Redesigning a minibinder against a DjlA N-terminal domain-containing protein

The starting design was a 76-residue minibinder that laid two helices across its target, a co-chaperone DjlA N-terminal domain-containing protein from Archangiaceae. All structures and binding effects here were computed, and none has been checked by experiment.

Target: MSQTTADDRFNIEVLKLMIQLAWSDGRLDARESGLIQGVARSWNVPESEFAALKKLLAHGGTPPAPDLALLRDRPDEVFEAVRALIASDGELRAEEKELIEELRVILGQES

Starting design: PSRRRRYFDKFLDLLGELVAAREEAWRELAAESGEEAEEATVEDFSEEQRRRLRRTRRRALRRMRRKLRRFVRRNA

Modelled complex:
């Protein structure tokens, strides 16, 4: 029986953050969509929790704003998620890569 | 607060600005197409409107990166 955990809720908001960064002209391309779905699968996010985002990835629309307060409460985990995104191979557009690279420098400055 | 925490908080503040800019652009295009923002999809938009979305996003990401870099330099 699947249960929604605090980690599941947090991981959904991180996925929203990733979608916001990748969002271009009202849709993510297949490559970016595949990356996001792969991350959700890797994090074992229950399908019920991811269903609305999956529909958005398939059909386009306005991506939901992430709960910044939730993300702000768990900074190390957000940084680890961003680090994992950087490590997943740069299938991102140049603008996303540049921003993520800046974040990597910032994380290294504090390491 | 730690330097890492300050940088993280700044990143989230800037992400909020990016989200707001994109929501505004989406709302404007939805209205041009006679749709509510929540109901509009990319199929409601012309290629010209979609280019405007791409441009808005590109500018927002560059602005975000620039502001973050400046903040880090000032608070290094």
């Amino acid at each position: 029986m699947s249960q929604t955990t605090a980690d599941d809720r947090f991981n959904i908001e991180v996925l929203k953050l990733m979608i916001q960064l990748a969002w271009s002209d009202g849709r993510l391309d297949a490559r970016e969509s595949g990356l996001i779905q792969g991350v959700a699968r890797s994090w074992n996010v229950p399908e019920s929790e991811f269903a609305a985002l999956k529909k958005l990835l398939a059909h386009g629309g306005t991506p939901p704003a992430p709960d910044l307060a939730l993300l702000r409460d768990r900074p190390d985990e957000v940084f680890e998620a961003v680090r994992a995104l950087i490590a997943s191979d740069g299938e991102l557009r140049a603008e996303e890569k540049e921003l993520i690279e800046e974040l990597r420098v910032i994380l290294g400055q504090e390491s | 607060p730690s330097r890492r925490r300050r940088y993280f908080d700044k990143f989230l503040d800037l992400l909020g600005e990016l989200v707001a800019a994109r929501e505004e652009a989406w709302r404007e295009l939805a209205a041009e197409s006679g749709e509510e923002a929540e109901e509009a999809t990319v199929e409601d938009f012309s290629e010209e409107q979609r280019r405007r979305l791409r441009r808005t996003r590109r500018r927002a990401l560059r602005r975000m990166r620039r502001k973050l870099r400046r903040f880090v330099r000032r608070n290094a």

On the binder's first helix, F8, F11, L12 and L15 covered a nonpolar surface that included target L17, L71, F79 and L103, while D9 and D13 formed salt bridges with target R72. The second helix ran past target D25 and the acidic stretch from E95 to E102. Each candidate was built from, and compared with, the working design, meaning the best one so far. Below, residues are the binder's unless marked as the target's.

1. L12V with R69E gave a predicted loss. The shorter valine traded target L71 for L68, and E69 put a negative charge beside target E102. Poorer packing or repulsion could each explain it.

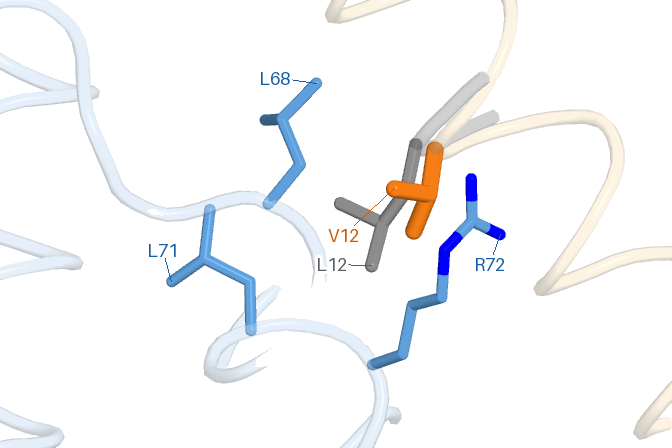
L12V near target L68, L71 and R72, with the old side chain gray, the new one orange and target residues blue. The close-ups each come from a single predicted structure, whose polar contacts are dashed; the text counts only contacts that most of the models share.

2. L15K with V42N was predicted to bind far more weakly, and no reliable pose emerged. L15 had rested against target L17, and loop residue V42 against target G26. Burying a charge on that leucine surface was the likelier problem.

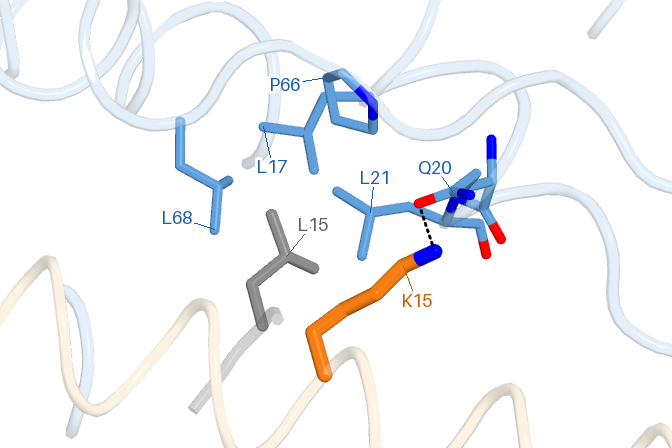
L15K among target L17, Q20, L21, P66 and L68.

3. R57S with V72I brought a predicted gain and became the working design. Serine gave up arginine's salt bridge to target E96 and backbone hydrogen bonds to target L21 and W23, but bonded to the backbone of target S24. L53 now reached target W23, perhaps because there was more room, and I72 kept valine's contact with target I106. Either replacement could have helped.

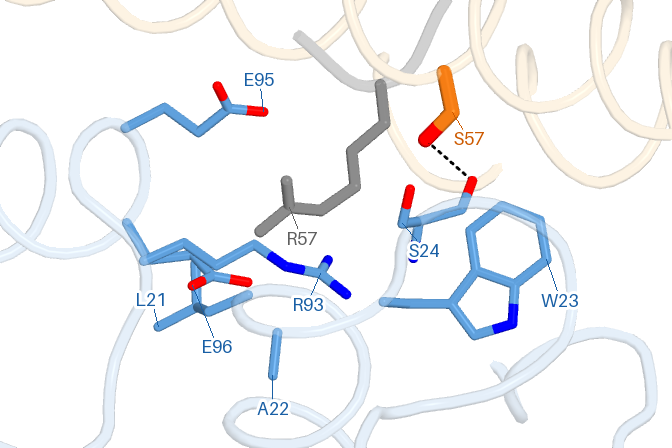
R57S near target L21, W23, S24 and E96.

4. R54H with R58Y left predicted affinity about the same, and neither was kept. The rings still touched target D25 and E95, respectively, but the arginines' salt bridges to them were gone. Those exposed charge pairs apparently added little.

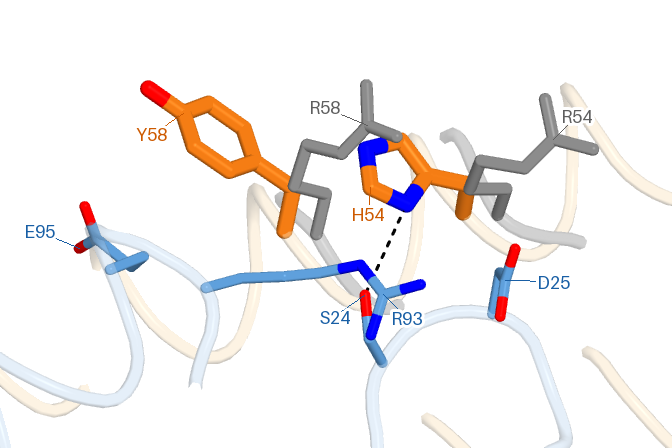
R54H and R58Y beside target D25, R93 and E95.

5. E23Q with V42I was predicted to bind more tightly, and both were carried forward. E23 had only grazed the target, whereas Q23 lay against target P63 and hydrogen-bonded to its backbone carbonyl, which a charged glutamate cannot do. I42 exchanged contact with target G26 for a backbone hydrogen bond to target H59. R22 and W26 also reached target P63, suggesting a closer fit along that loop.

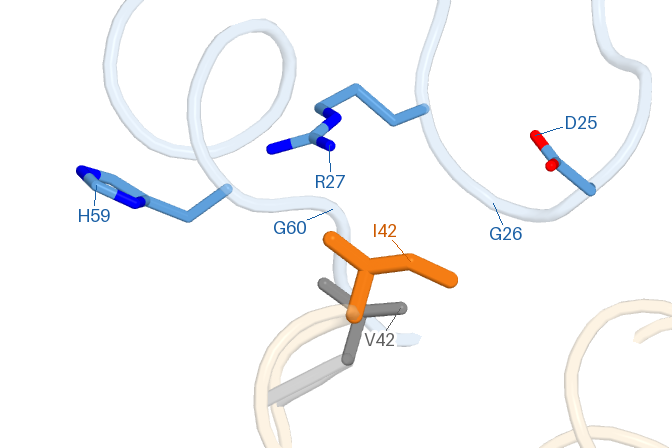
V42I near target G26, H59 and G60.

6. Y7R, R22Q and L61M together produced a large predicted loss. R7 retained target I106 but lost tyrosine's contact with target Q109. Q22 still bonded to target Q20, yet lost arginine's backbone hydrogen bonds to target Q20 and W23 and its contact with target P63. M61 touched target L99 as leucine had, so suspicion fell mainly on the other two.

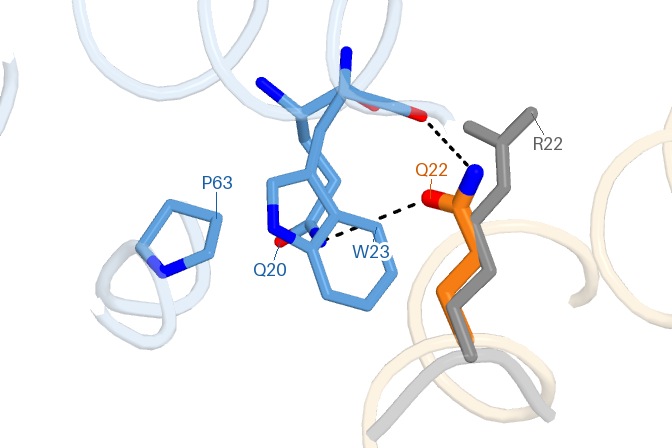
R22Q with target Q20, W23 and P63.

7. V19A with R22K scored below the working design. Alanine still met target Q20 and A65, and lysine kept the hydrogen bonds but no longer lay against target W23. F11 also lost target I106. These modest changes did not clearly explain the result.

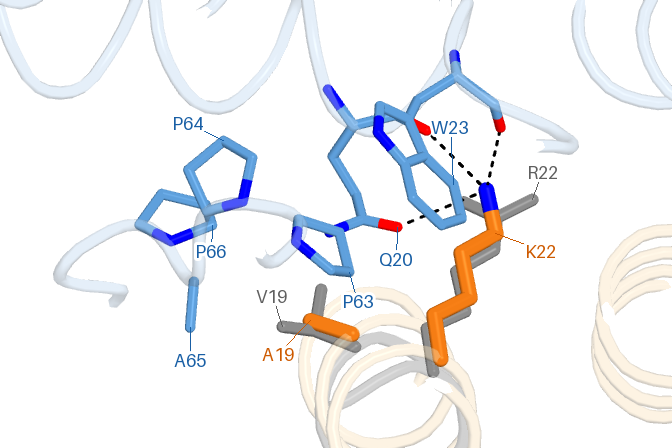
R22K and V19A near target Q20, W23, P63 and A65.

8. With V19A, L61M and R65A, predicted affinity was higher, and this became the working design. A19 kept valine's partners. Flexible M61 extended from target L99 to E95 and E96, while A65 touched target L99 as well as arginine's partner, target E98. F11 gained target V82 and L15 gained target L21, though Q23 let go of target P63. Trimming side chains may have let the helices settle closer. V19A and L61M had each appeared in a losing candidate, so the combination seemed to matter.

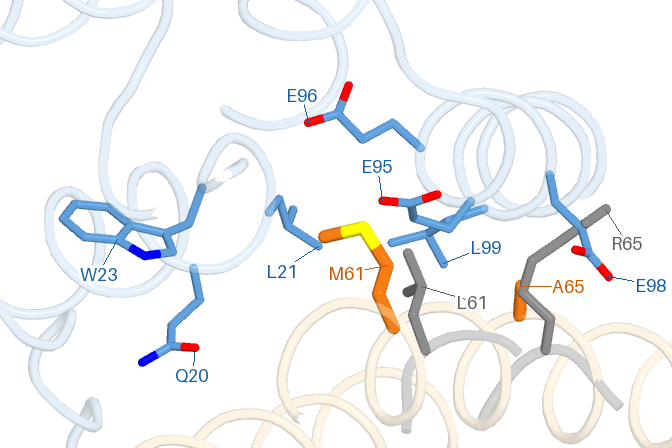
L61M and R65A near target E95, E96, E98 and L99.

9. R5E, F8I and R62T were together expected to make a weaker binder. F8 had spanned target L71, R72, P75, V78 and F79, but the smaller isoleucine reached only P75 and F79. E5 lost arginine's hydrogen bond to the target R72 backbone, and T62 lost the salt bridge to target E95. The underfilled pocket was a plausible contributor.

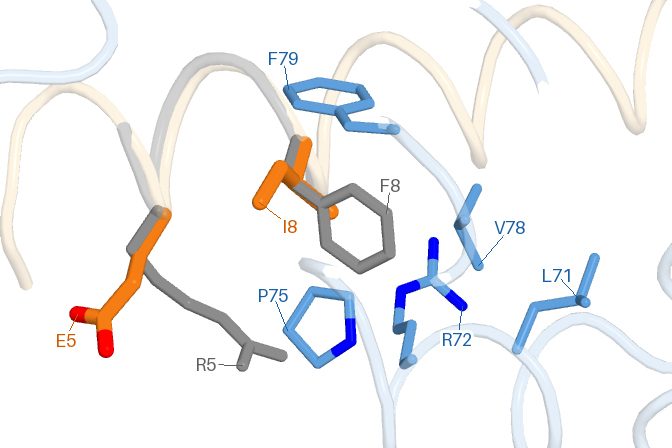
F8I and R5E beside target L71, R72, P75, V78 and F79.

10. R3Y, L15P and M61E scored far below the working design, with no dependable placement on the target. R3 had been peripheral, but L15 had covered target L17 and L21, and proline tends to disrupt a helix. Glutamate at 61 would also have faced target E95 and E96, inviting repulsion.

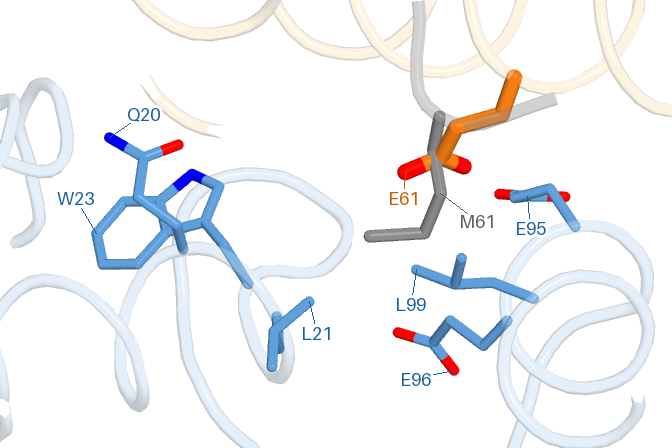
M61E, laid onto the working design's pose, near target E95, E96 and L99.

11. R22K with L29I made no real difference to predicted affinity and was not adopted. Lysine kept the backbone hydrogen bonds to target Q20 and W23, though it lost the other bond to Q20 and the contact with target P63. Position 29 made no lasting contact either way. A long, positive side chain seemed sufficient at 22 in this setting.

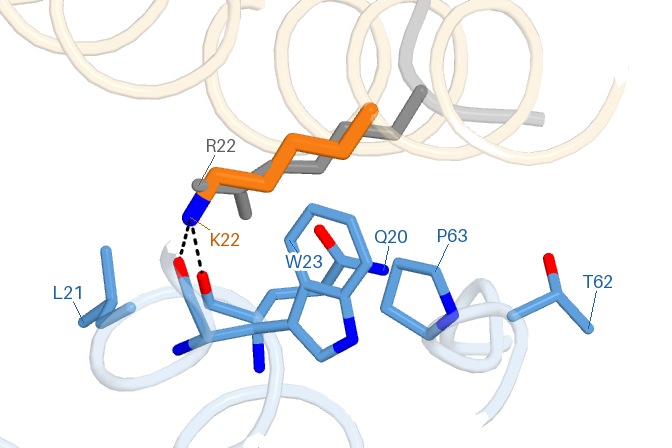
R22K near target Q20, W23 and P63.

12. For L15I, E48R and M64F, predicted affinity was lower. I15 kept target L17 and L21 and added P66, while position 48 stayed clear of the target. F64 contacted target L21 instead of methionine's partner, target L99, and the binder shifted. The rigid ring or the branched isoleucine may have fitted the central interface poorly.

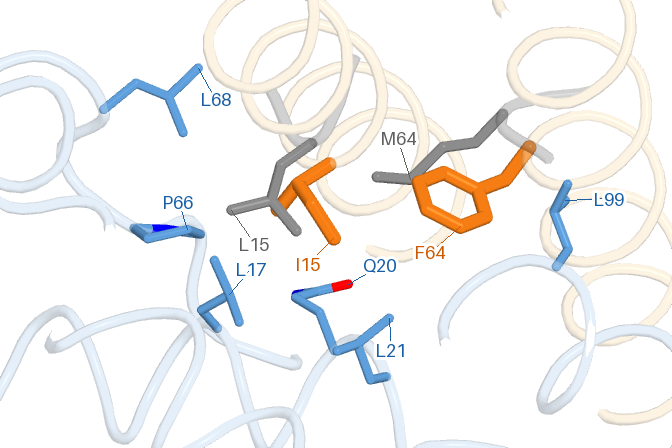
L15I and M64F among target L17, L21, P66 and L99.

13. I42L with R54W scored level with the working design, which stayed unchanged. L42 touched target G60, where isoleucine had merely brushed target H59. W54 kept the contact with target D25 and added a hydrogen bond to its backbone. Extra contacts at this edge brought no evident benefit.

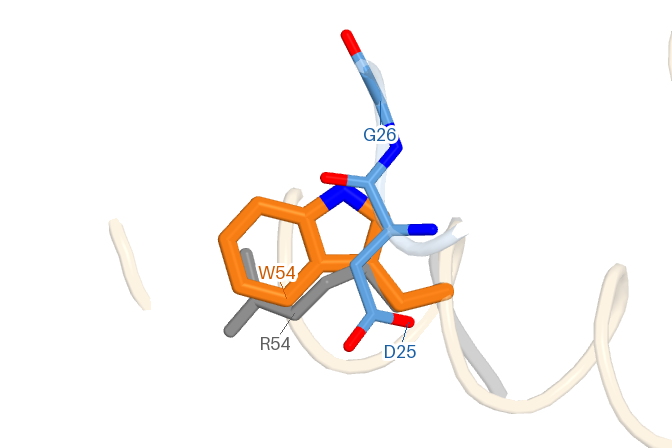
R54W beside target D25 and G26.

14. F11W, D13E and G16F were predicted to bind much more weakly. W11 traded target V82 for I106, and F16 reached target A65 and L68, which glycine had hardly engaged. E13 lost the salt bridge to target R72, and L15 lost target L21. The added bulk may have propped the helix away from its earlier fit.

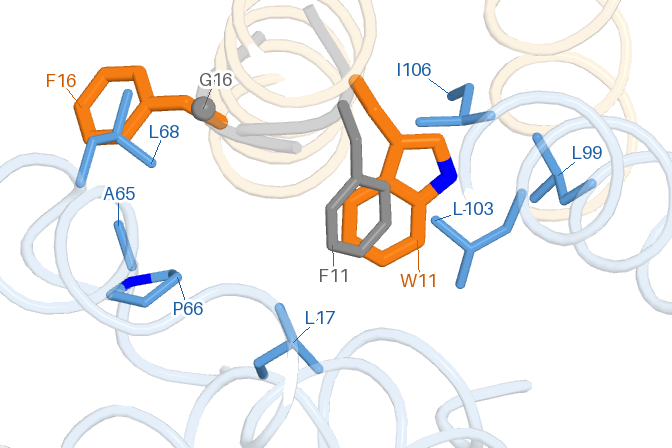
F11W and G16F near target L17, A65, L68, L103 and I106.

15. L15R, L18A and M64I caused a large predicted loss, leaving the pose uncertain. L18 had only skimmed target Q20, whereas M64 had met target L99. Arginine at 15, like lysine earlier, would have brought charge to target L17 and L21, a likely but unisolated cause.

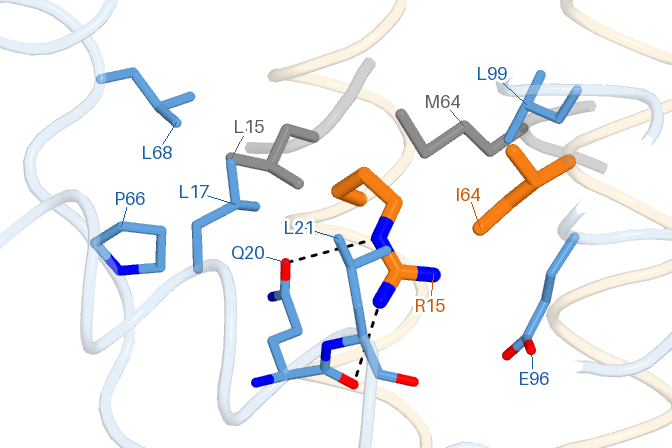
L15R and M64I near target L17, L21 and L99.

16. R4D, R22Q and R58K scored below the working design. D4 lost arginine's salt bridges to target D76 and E110 and its contact with target F79. Q22 lost the hydrogen bond to the target W23 backbone and the contact with target P63. K58 paired with target E95 instead of D25. Reversing the charge at 4 or shortening 22 probably mattered most.

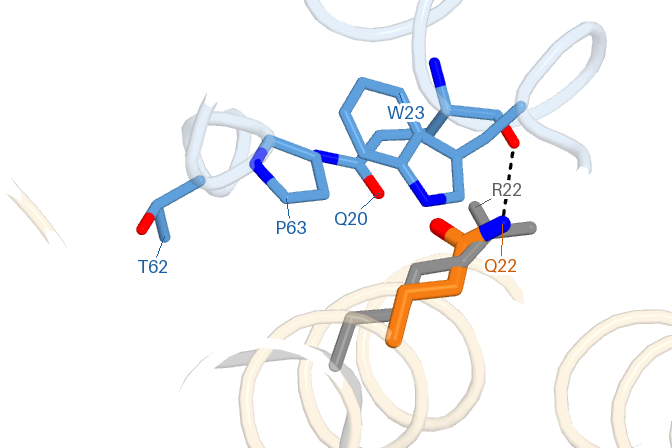
R22Q alongside target Q20, W23, T62 and P63.

17. R3W with D13N was expected to be a weaker binder. W3 reached target I106, where arginine had only brushed target Q109. Neutral N13 reduced the salt bridge with target R72 to a hydrogen bond, and D9 lost its backbone bond to the same residue. The new nonpolar contact apparently could not make up for that.

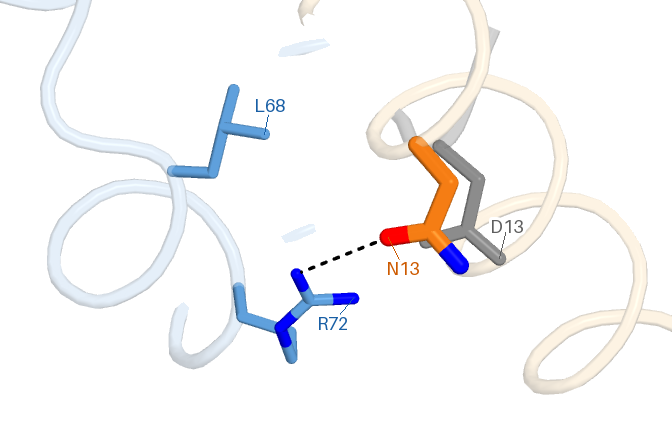
D13N next to target L68 and R72.

The best design overall was candidate 8, carrying V19A, E23Q, V42I, R57S, L61M, R65A and V72I. Its modelled interface was confident, and it was predicted to bind far more tightly than the starting design.

Final design: PSRRRRYFDKFLDLLGELAAARQEAWRELAAESGEEAEEATIEDFSEEQRRRLRRTSRRAMRRMARKLRRFIRRNA

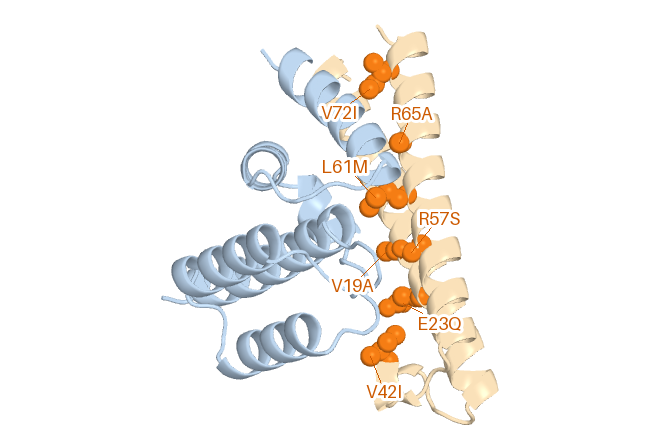
The whole final complex, with the target pale blue, the binder pale orange and side chains that differ from the start as orange spheres.

Since replacements always came in groups, the lessons for individual positions were inferences. The predictions favored a closely fitted nonpolar core: F8 in the pocket around target P75 and F79, F11 and L15 over target L17 and L21, and L12 against target L71. On the second helix they favored flexible methionines at 61 and 64 over target L99, small residues at 57 and 65, and L68 and I72 against target I106.

Around that core, they favored aspartates at 9 and 13 for target R72, arginine at 4 for target D76 and E110, and a long, positive side chain at 22 for the backbone of target Q20 and W23. Positions 54 and 58 tolerated quite different side chains. What the predictions disfavored was charge or proline at 15, added bulk at 11, 16 or 64, smaller side chains at 8 or 12, and acidic residues at 4, 61 or 69, facing the target's own acids.